Target, septation protein SpoVG from Heliobacterium (possibly a single domain of it): MKVTDVTIRKSFEDSDLEAIVSVTFNDYFVVHDIKIIKEQNNYYIEMPKHKRADGQLVNIASPTNPTVMQEITKAIIRAYQENAVSEDSMAKQD

Starting binder, a 117-residue nanobody: QVQLQESGGGLVQAGGSLRLSCAASGSLSSFAGLGWYRQAPGKQRELVAVIGVVNDNYADSVKGRFTISRDNAKNTVYLQMDSLRPEDTAVYYCNARDALDISIRYWGQGTQVTVSS

Predicted structure:
């Protein structure tokens, strides 16, 4: 399962929420609303969640294997950092 | 049932070394953000070191003196603390996040490190 595209949908300043991205896997499957979280210079991703009737947030899409999750996390963060460098010259905030 | 257990704390003279260990109850691949925090009396808990996805990260006050590492076969995270100073005196906590849901954190009980002048 390969990350083949990362599209930045929204970027944030002064927040642990760094960006909202859409990630394409193997050139034919996209997951929207993946969050990139930056805390204390450390990066994480959060898969999109849905709020259930009992108030709990649950992932609506995610890998089932932690090792796969780590592999895609690394790929998403690397691609995000490359795109963020390119977008610094066009400053944006929604 | 996730458990993190610290060991290796103690009393040491300034300039000395200690190695902290954090044994996890399961595979380290089940975690993200494996790392160490510390809390001195009257201060807020602060990050010391964390194993990152791309790079390891250290607090400025410990860079060059502390080294974080992991042994996947032993399900253990280490903090090598060299050139210890009295201001490193604190309770040191092992911390991790759930790899599949980073909103979930796990904490150890803490181990005391005391550095005498």
């Amino acid at each position: 399962m390969k990350v083949t595209d990362v599209t930045i949908r929204k970027s944030f300043e002064d927040s642990d929420l760094e960006a909202i991205v859409s990630v394409t896997f193997n050139d034919y499957f996209v997951v929207h609303d993946i969050k990139i979280i930056k805390e204390q210079n450390n990066y994480y991703i959060e898969m999109p969640k849905h709020k259930r009737a009992d108030g709990q947030l649950v992932n609506i899409a995610s890998p089932t294997n932690p090792t796969v999750m780590q592999e895609i996390t690394k790929a998403i963060i690397r691609a995000y950092q490359e795109n963020a460098v390119s977008e610094d010259s066009m400053a944006k905030q929604d | 049932q996730v458990q993190l257990q610290e060991s290796g704390g103690g009393l040491v003279q300034a300039g000395g070394s200690l190695r902290l260990s954090c044994a996890a109850s399961g595979s380290l691949s089940s975690f993200a953000g494996l790392g160490w925090y510390r809390q001195a009396p009257g201060k807020q808990r602060e990050l010391v070191a964390v194993i990152g996805v791309v790079n390891d990260n250290y607090a400025d006050s410990v860079k060059g003196r502390f080294t974080i590492s992991r042994d996947n076969a032993k399900n253990t995270v280490y903090l090598q603390m060299d050139s210890l100073r009295p201001e490193d005196t604190a309770v040191y906590y092992c911390n991790a996040r759930d790899a599949l849901d980073i909103s979930i954190r796990y904490w150890g009980q803490g181990t005391q490190v005391t550095v005498s002048s």

The site on SpoVG combined a helical face (Pro66, Met69, Gln70, Thr73, Lys74), strand residues (Glu39, Asn42, Tyr44, Glu46, Lys49, Asn59) and a loop (Gln40, Asn41). The nanobody's CDR1 met target Gln70 and Tyr44, and CDR2 touched target Asn41, Asn42, Thr73 and Lys74. CDR3 reached across the strands to the helix, with Arg97 and Arg105 forming salt bridges to target Glu39.

All structures and binding outcomes were computed, not measured. Residues are numbered sequentially along each chain, not by an antibody scheme. Each step made replacements in the parent, the best nanobody up to that point, and was compared with it.

## Step 1: CDR3

Asp101Trp/Ile102Trp was predicted to destabilize the complex severely. In the parent, Asp101 formed a salt bridge with target Lys49, despite lying near the like-charged Glu46, and Ile102 rested on target Tyr44. The variant could not be placed reliably, so crowding by two adjacent tryptophans is only a possible explanation.

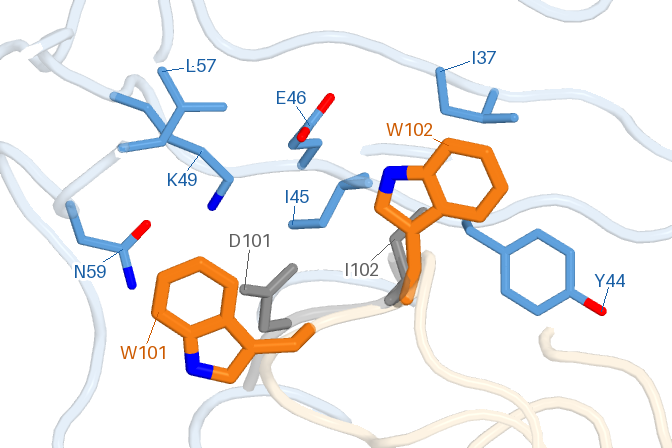
Asp101Trp/Ile102Trp near target Tyr44, Glu46 and Lys49, with old side chains in gray, new ones in orange and target residues in blue. Each close-up shows one of several predicted models, with close polar atoms joined by dashes; a bond that most other predictions lack is treated as absent in the text.

## Step 2: CDR1 and CDR3

For Ser29Arg/Leu100Arg/Ser103Glu, the predicted effect was negative. Leu100 had covered target Pro66 and Met69 and made a backbone hydrogen bond to Asn59, whereas Arg100 only grazed the surface. Arg29 lost the backbone bond to target Gln70, and Glu103 brought negative charge close to target Glu46. Any of these could have contributed.

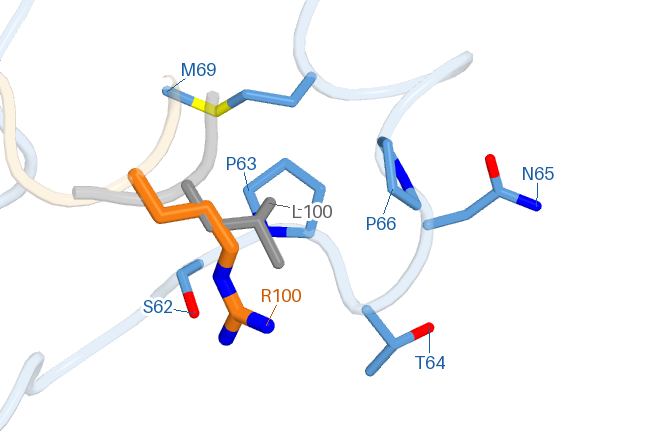
Leu100Arg beside target Ser62, Pro63, Pro66 and Met69.

## Step 3: CDR3

Leu100Phe/Ile102Pro left predicted binding essentially unchanged. Phe100 kept the leucine's contacts and extended to target Thr64 and Asn65, while Pro102 still lay against target Tyr44. Both positions stayed nonpolar, which may explain the tolerance. The parent was retained.

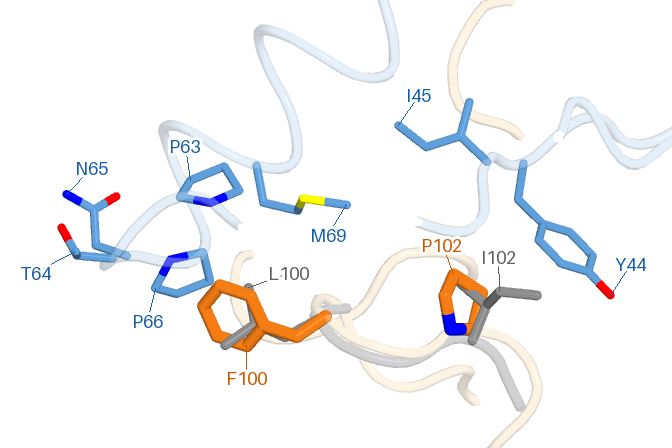
Leu100Phe/Ile102Pro with target Tyr44, Asn65, Pro66 and Met69.

## Step 4: CDR1 and CDR2

The Phe31Asn/Val53Leu variant was expected to be a much weaker binder. Backbone hydrogen bonds from nanobody positions 29 and 31 to target Gln70 disappeared. Leu53 touched target Lys74 but not Thr73, where valine had touched both, and nanobody Val50 lost contact with target Asn42. The spread of losses suggested that both loops had shifted.

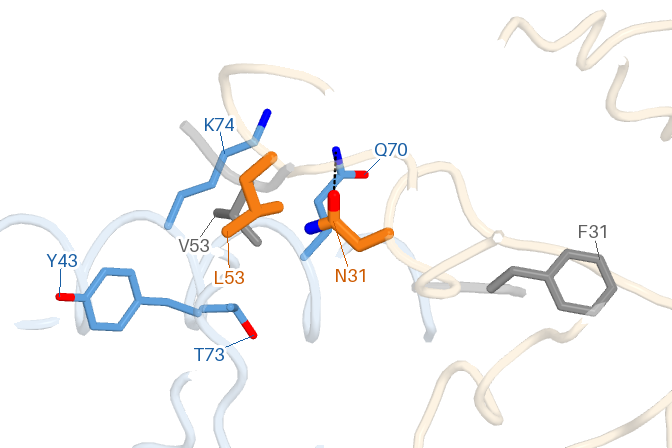
Phe31Asn/Val53Leu near target Gln70, Thr73 and Lys74.

## Step 5: CDR1 and CDR3

Phe31Asn/Ile102Phe was predicted to destabilize the complex. Phe102 reached beyond target Tyr44 to Ile45, Met69 and Thr73, but CDR1 again lost its bonds to target Gln70, and nanobody Leu100 lost target Asn59 and Met69. Broader packing at one position apparently did not offset the losses around it.

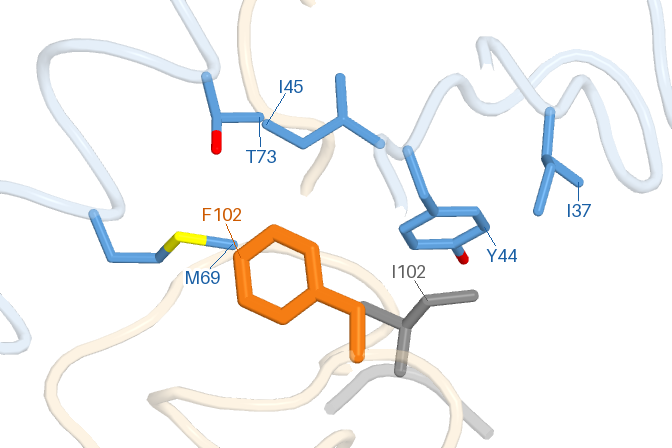
Ile102Phe among target Tyr44, Ile45, Met69 and Thr73.

## Step 6: CDR1

With Leu28Ile/Ser30Ala/Phe31Leu, the predicted effect was neutral. Ile28 had no persistent contact, and Ala30 settled against target Pro66, which serine had only brushed. Leu31 lacked the backbone bond to target Gln70, and nanobody Ala32 left target Tyr44. Small gains and losses may have cancelled, and the parent stayed.

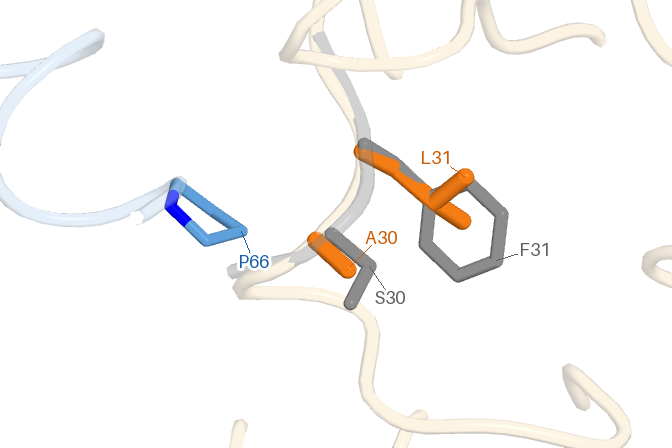
Ser30Ala/Phe31Leu near target Pro66.

## Step 7: CDR1 and CDR3

Ser29Leu/Gly33Arg/Ala99Lys had a strongly negative predicted effect, and no dependable model of the complex emerged. Ser29 had bonded to target Gln70 through its backbone, Gly33 had lain just off target Asn42 and Tyr44, and Ala99 just off the helix. Long, charged side chains may not have fitted the latter two spaces.

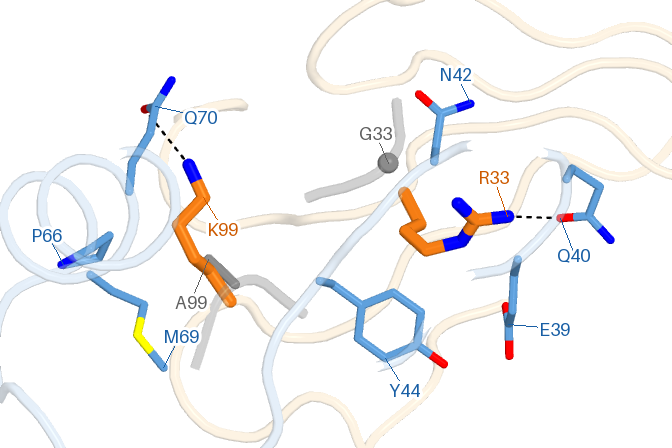
Gly33Arg/Ala99Lys with target Asn42, Tyr44, Pro66, Met69 and Gln70.

## Step 8: CDR1

The Ser29Gly/Gly33Ser variant was expected to bind about as well as the parent, which was kept. Gly29 preserved the bond to target Gln70, an interaction that needs only backbone, and Ser33 made fuller contact with target Tyr44. Nanobody Asn57 exchanged its bonds to target Asn41 and Asn42 for one to the Gln40 backbone.

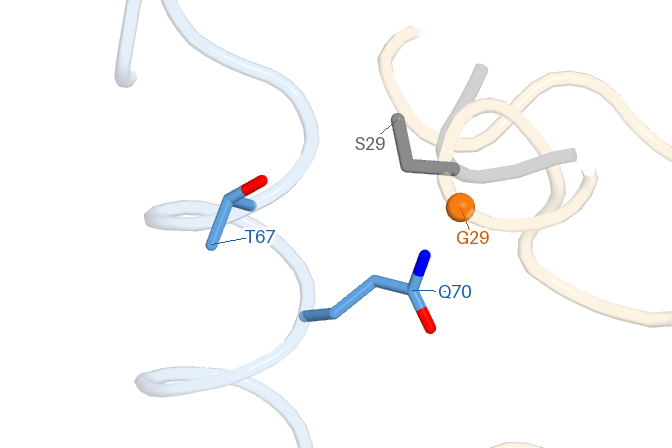
Ser29Gly beside target Thr67 and Gln70.

## Step 9: CDR1 and CDR3

Ser29Asp/Leu100Phe was predicted to stabilize the complex, and the variant became the parent. Asp29 kept the backbone bond to target Gln70, packed against that residue and Thr67, and gained a hydrogen bond to Thr67. Phe100 retained target Asn59, Pro66 and Met69, an aromatic ring being a reasonable partner for proline and methionine. Nanobody Ile102 also reached target Ile37. Phe100 had appeared in the neutral step 3, which hints at a role for Asp29, but neither replacement was tested alone.

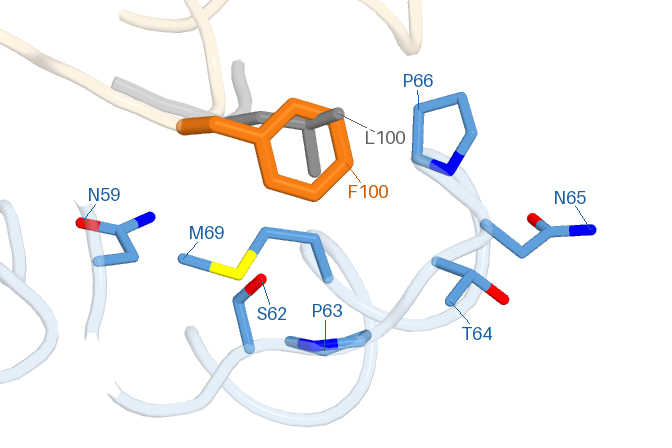
Leu100Phe with target Asn59, Pro66 and Met69.

## Step 10: all three CDRs

The Phe31Leu/Asn55Glu/Ala99Leu variant was expected to be a stronger binder, and all three replacements were carried forward. Ala99 had scarcely reached the target helix, whereas Leu99 packed against Pro66, Met69 and Gln70. Leu31 kept the backbone bond to target Gln70, and position 55 had no stable contact before or after. Added nonpolar burial at position 99 is the likeliest explanation, though it was not isolated. The gain came despite nanobody Asp29 losing its bond to target Thr67.

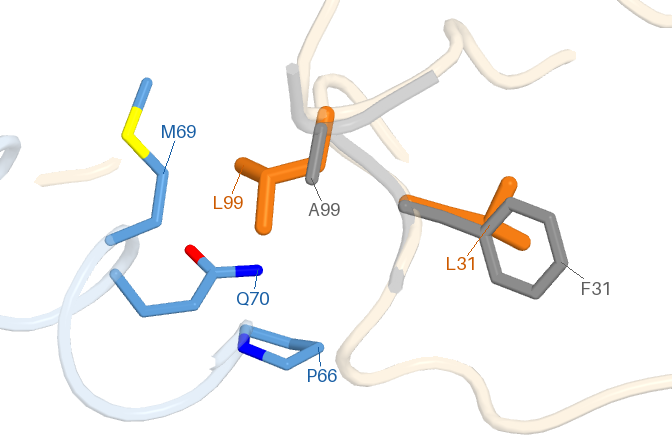
Phe31Leu/Ala99Leu near target Pro66, Met69 and Gln70.

## Step 11: CDR2

The predicted effect of Gly52Ala/Val53Leu was negative. Ala52 added only a glancing contact with target Asn42. Val53 had sat on target Thr73, Lys74 and Ile77, while Leu53 traded Ile77 for Gln70, and nanobody Leu31 lost its bond to that glutamine. Either the altered packing or the loss of a flexible glycine could have been responsible.

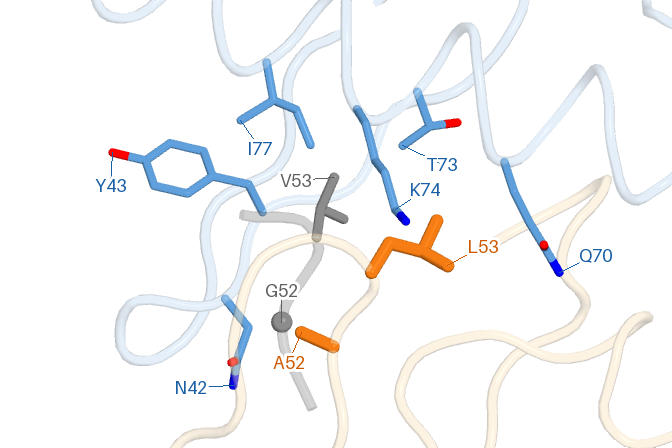
Gly52Ala/Val53Leu with target Asn42, Gln70, Thr73, Lys74 and Ile77.

## Step 12: CDR2

Val50Thr/Val53Met/Val54Leu was predicted neither to stabilize nor to destabilize the complex appreciably, and it was not adopted. Thr50 added a hydrogen bond to target Asn42, Met53 kept the valine's partners, and Leu54 packed on target Lys74, Ile77 and Arg78. Loss of the bond between nanobody Leu31 and target Gln70 may have offset these additions.

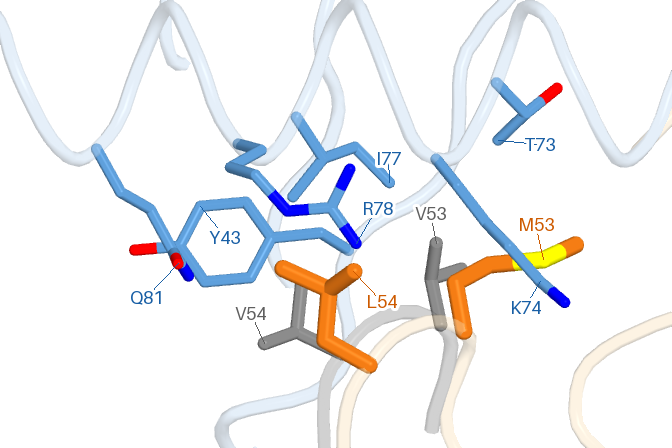
Val53Met/Val54Leu along target Thr73, Lys74, Ile77 and Arg78.

## Step 13: CDR1 and CDR3

Gly33Phe/Arg97Val/Leu99Ile gave a variant expected to be a far weaker binder. Val97 lost both the salt bridge to target Glu39 and the packing on Tyr44, and Ile99 no longer reached target Pro66. Phe33 gained contact with target Asn42, Tyr43 and Tyr44, but this either failed to compensate or itself crowded the interface.

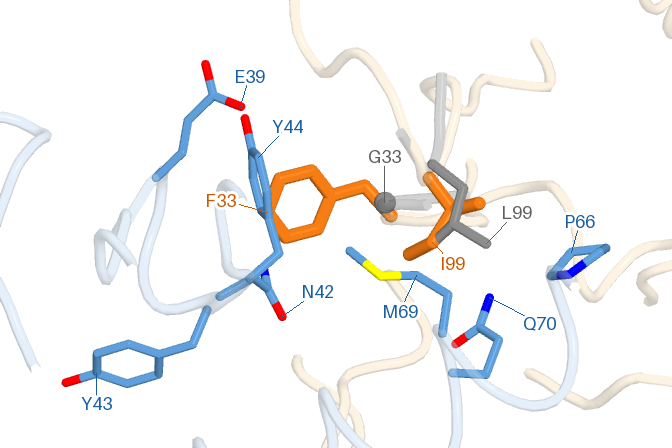
Gly33Phe/Leu99Ile with target Asn42, Tyr44, Pro66 and Met69.

## Step 14: all three CDRs

For Leu31Asn/Asn57Gln/Arg105Asn, the predicted effect was strongly negative. Asn105 could not replace the arginine's salt bridge to target Glu39, and the longer Gln57 touched target Asn41 and Asn42 without the former hydrogen bond to the Asn41 backbone. Asn31 kept its bond to target Gln70, so the other two replacements offered the more visible explanation.

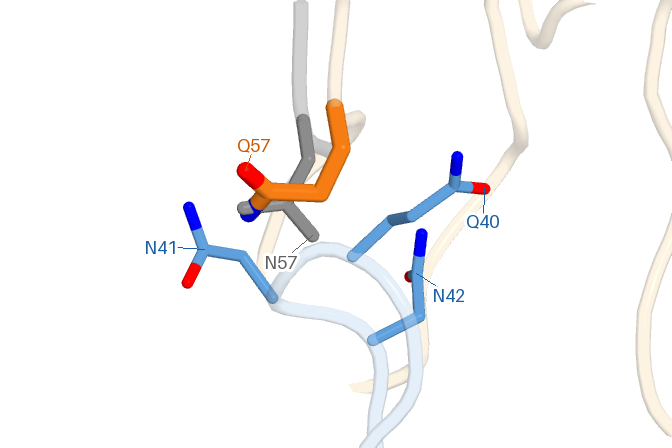
Asn57Gln beside target Gln40, Asn41 and Asn42.

## Step 15: CDR3

Arg97Leu/Phe100Arg/Asp101Asn was predicted to destabilize the complex greatly. Leu97 still lay on target Tyr44 but had no charge to pair with Glu39. Arg100 bonded to target Ser62 and gave up Asn59, Pro66 and Met69, echoing step 2. Asn101 removed a like-charge contact with target Glu46, but any benefit was outweighed.

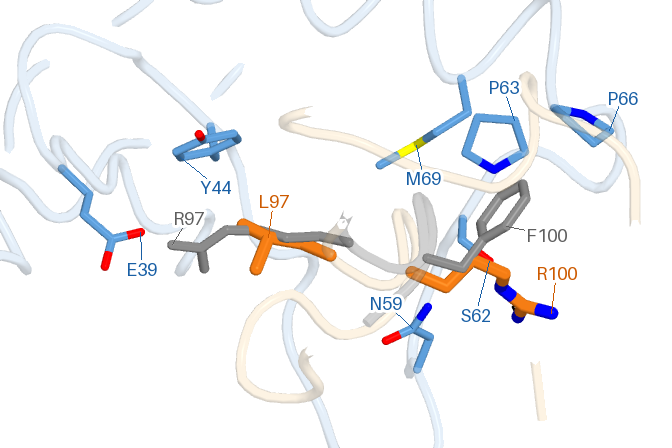
Arg97Leu/Phe100Arg with target Glu39, Tyr44, Ser62, Pro66 and Met69.

## Step 16: all three CDRs

The Gly33Ser/Asn57Asp/Asp101Asn variant was expected to be a weaker binder. Ser33 packed on target Tyr44, Asp57 kept and added hydrogen bonding to target Asn41, and Asn101 touched target Lys49 without the repulsion from Glu46. Although nanobody Val50 lost target Asn42, these mostly favorable-looking contacts did not explain the result.

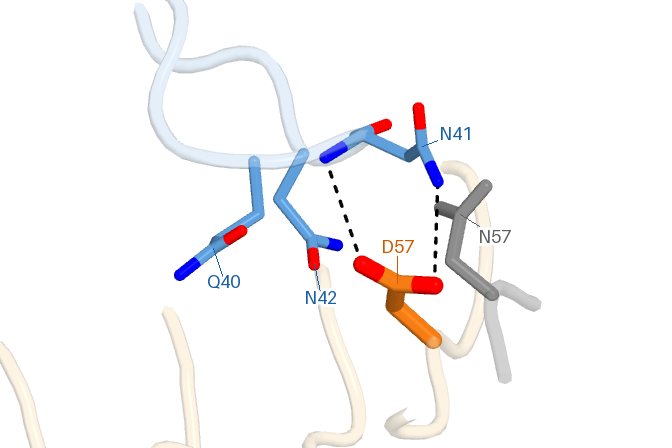
Asn57Asp next to target Gln40, Asn41 and Asn42.

## Step 17: CDR1 and CDR2

Ser30Asn/Gly52Ala had a negative predicted effect. Asn30 pressed more closely on target Pro66 than serine had, Ala52 brushed target Asn42, and nanobody Leu31 lost its bond to target Gln70. Step 11 shared both Ala52 and that loss, suggesting that glycine suited this position better.

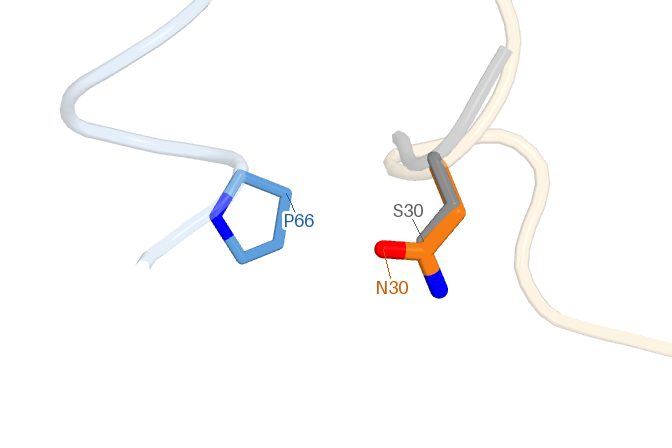
Ser30Asn beside target Pro66.

## The final design and the target's preferences

The best design came from step 10 and carried Ser29Asp/Phe31Leu/Asn55Glu/Ala99Leu/Leu100Phe. It was expected to be a much stronger binder than the starting nanobody, although confidence in its modelled interface was only moderate.

Final sequence: QVQLQESGGGLVQAGGSLRLSCAASGSLDSLAGLGWYRQAPGKQRELVAVIGVVEDNYADSVKGRFTISRDNAKNTVYLQMDSLRPEDTAVYYCNARDLFDISIRYWGQGTQVTVSS

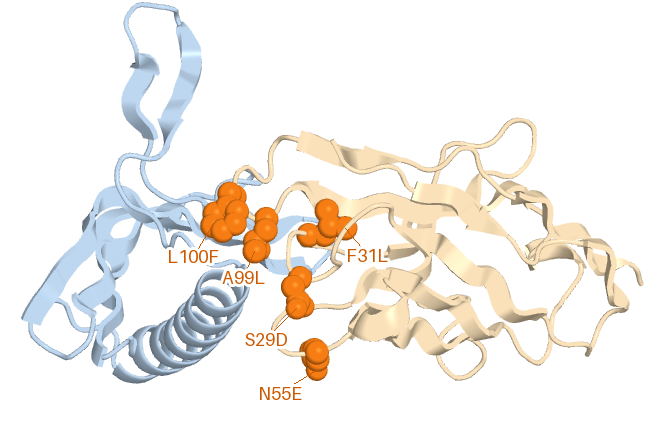
The final complex, with the target in pale blue, the nanobody in pale orange and side chains that differ from the start as orange spheres.

The predictions favored nonpolar CDR3 side chains on the target's Pro66 and Met69 patch: leucine at position 99 and phenylalanine or leucine at 100. They also favored arginines at nanobody positions 97 and 105, paired with target Glu39, and a modest nonpolar residue at 102 against target Tyr44. In CDR1, the preferred arrangement was backbone bonding to target Gln70, with aspartate at 29 and leucine or phenylalanine at 31. In CDR2, it was glycine at 52, valine or methionine at 53 on the target helix, and asparagine at 57 facing target Asn41.

Because replacements always came in groups, the features to avoid are inferences. Predicted binding fell in every variant that removed either arginine, put a positive charge at nanobody position 99 or 100, or placed a bulky residue at 33 or an aromatic one at 102. The same held for Asn31, Ala52, Leu53 and replacement of Asp101, despite that aspartate's proximity to target Glu46. Extra contacts alone were not enough: the predictions favored adding nonpolar packing while keeping the Glu39 salt bridges and the backbone bonds to Gln70 and Asn59 on the target.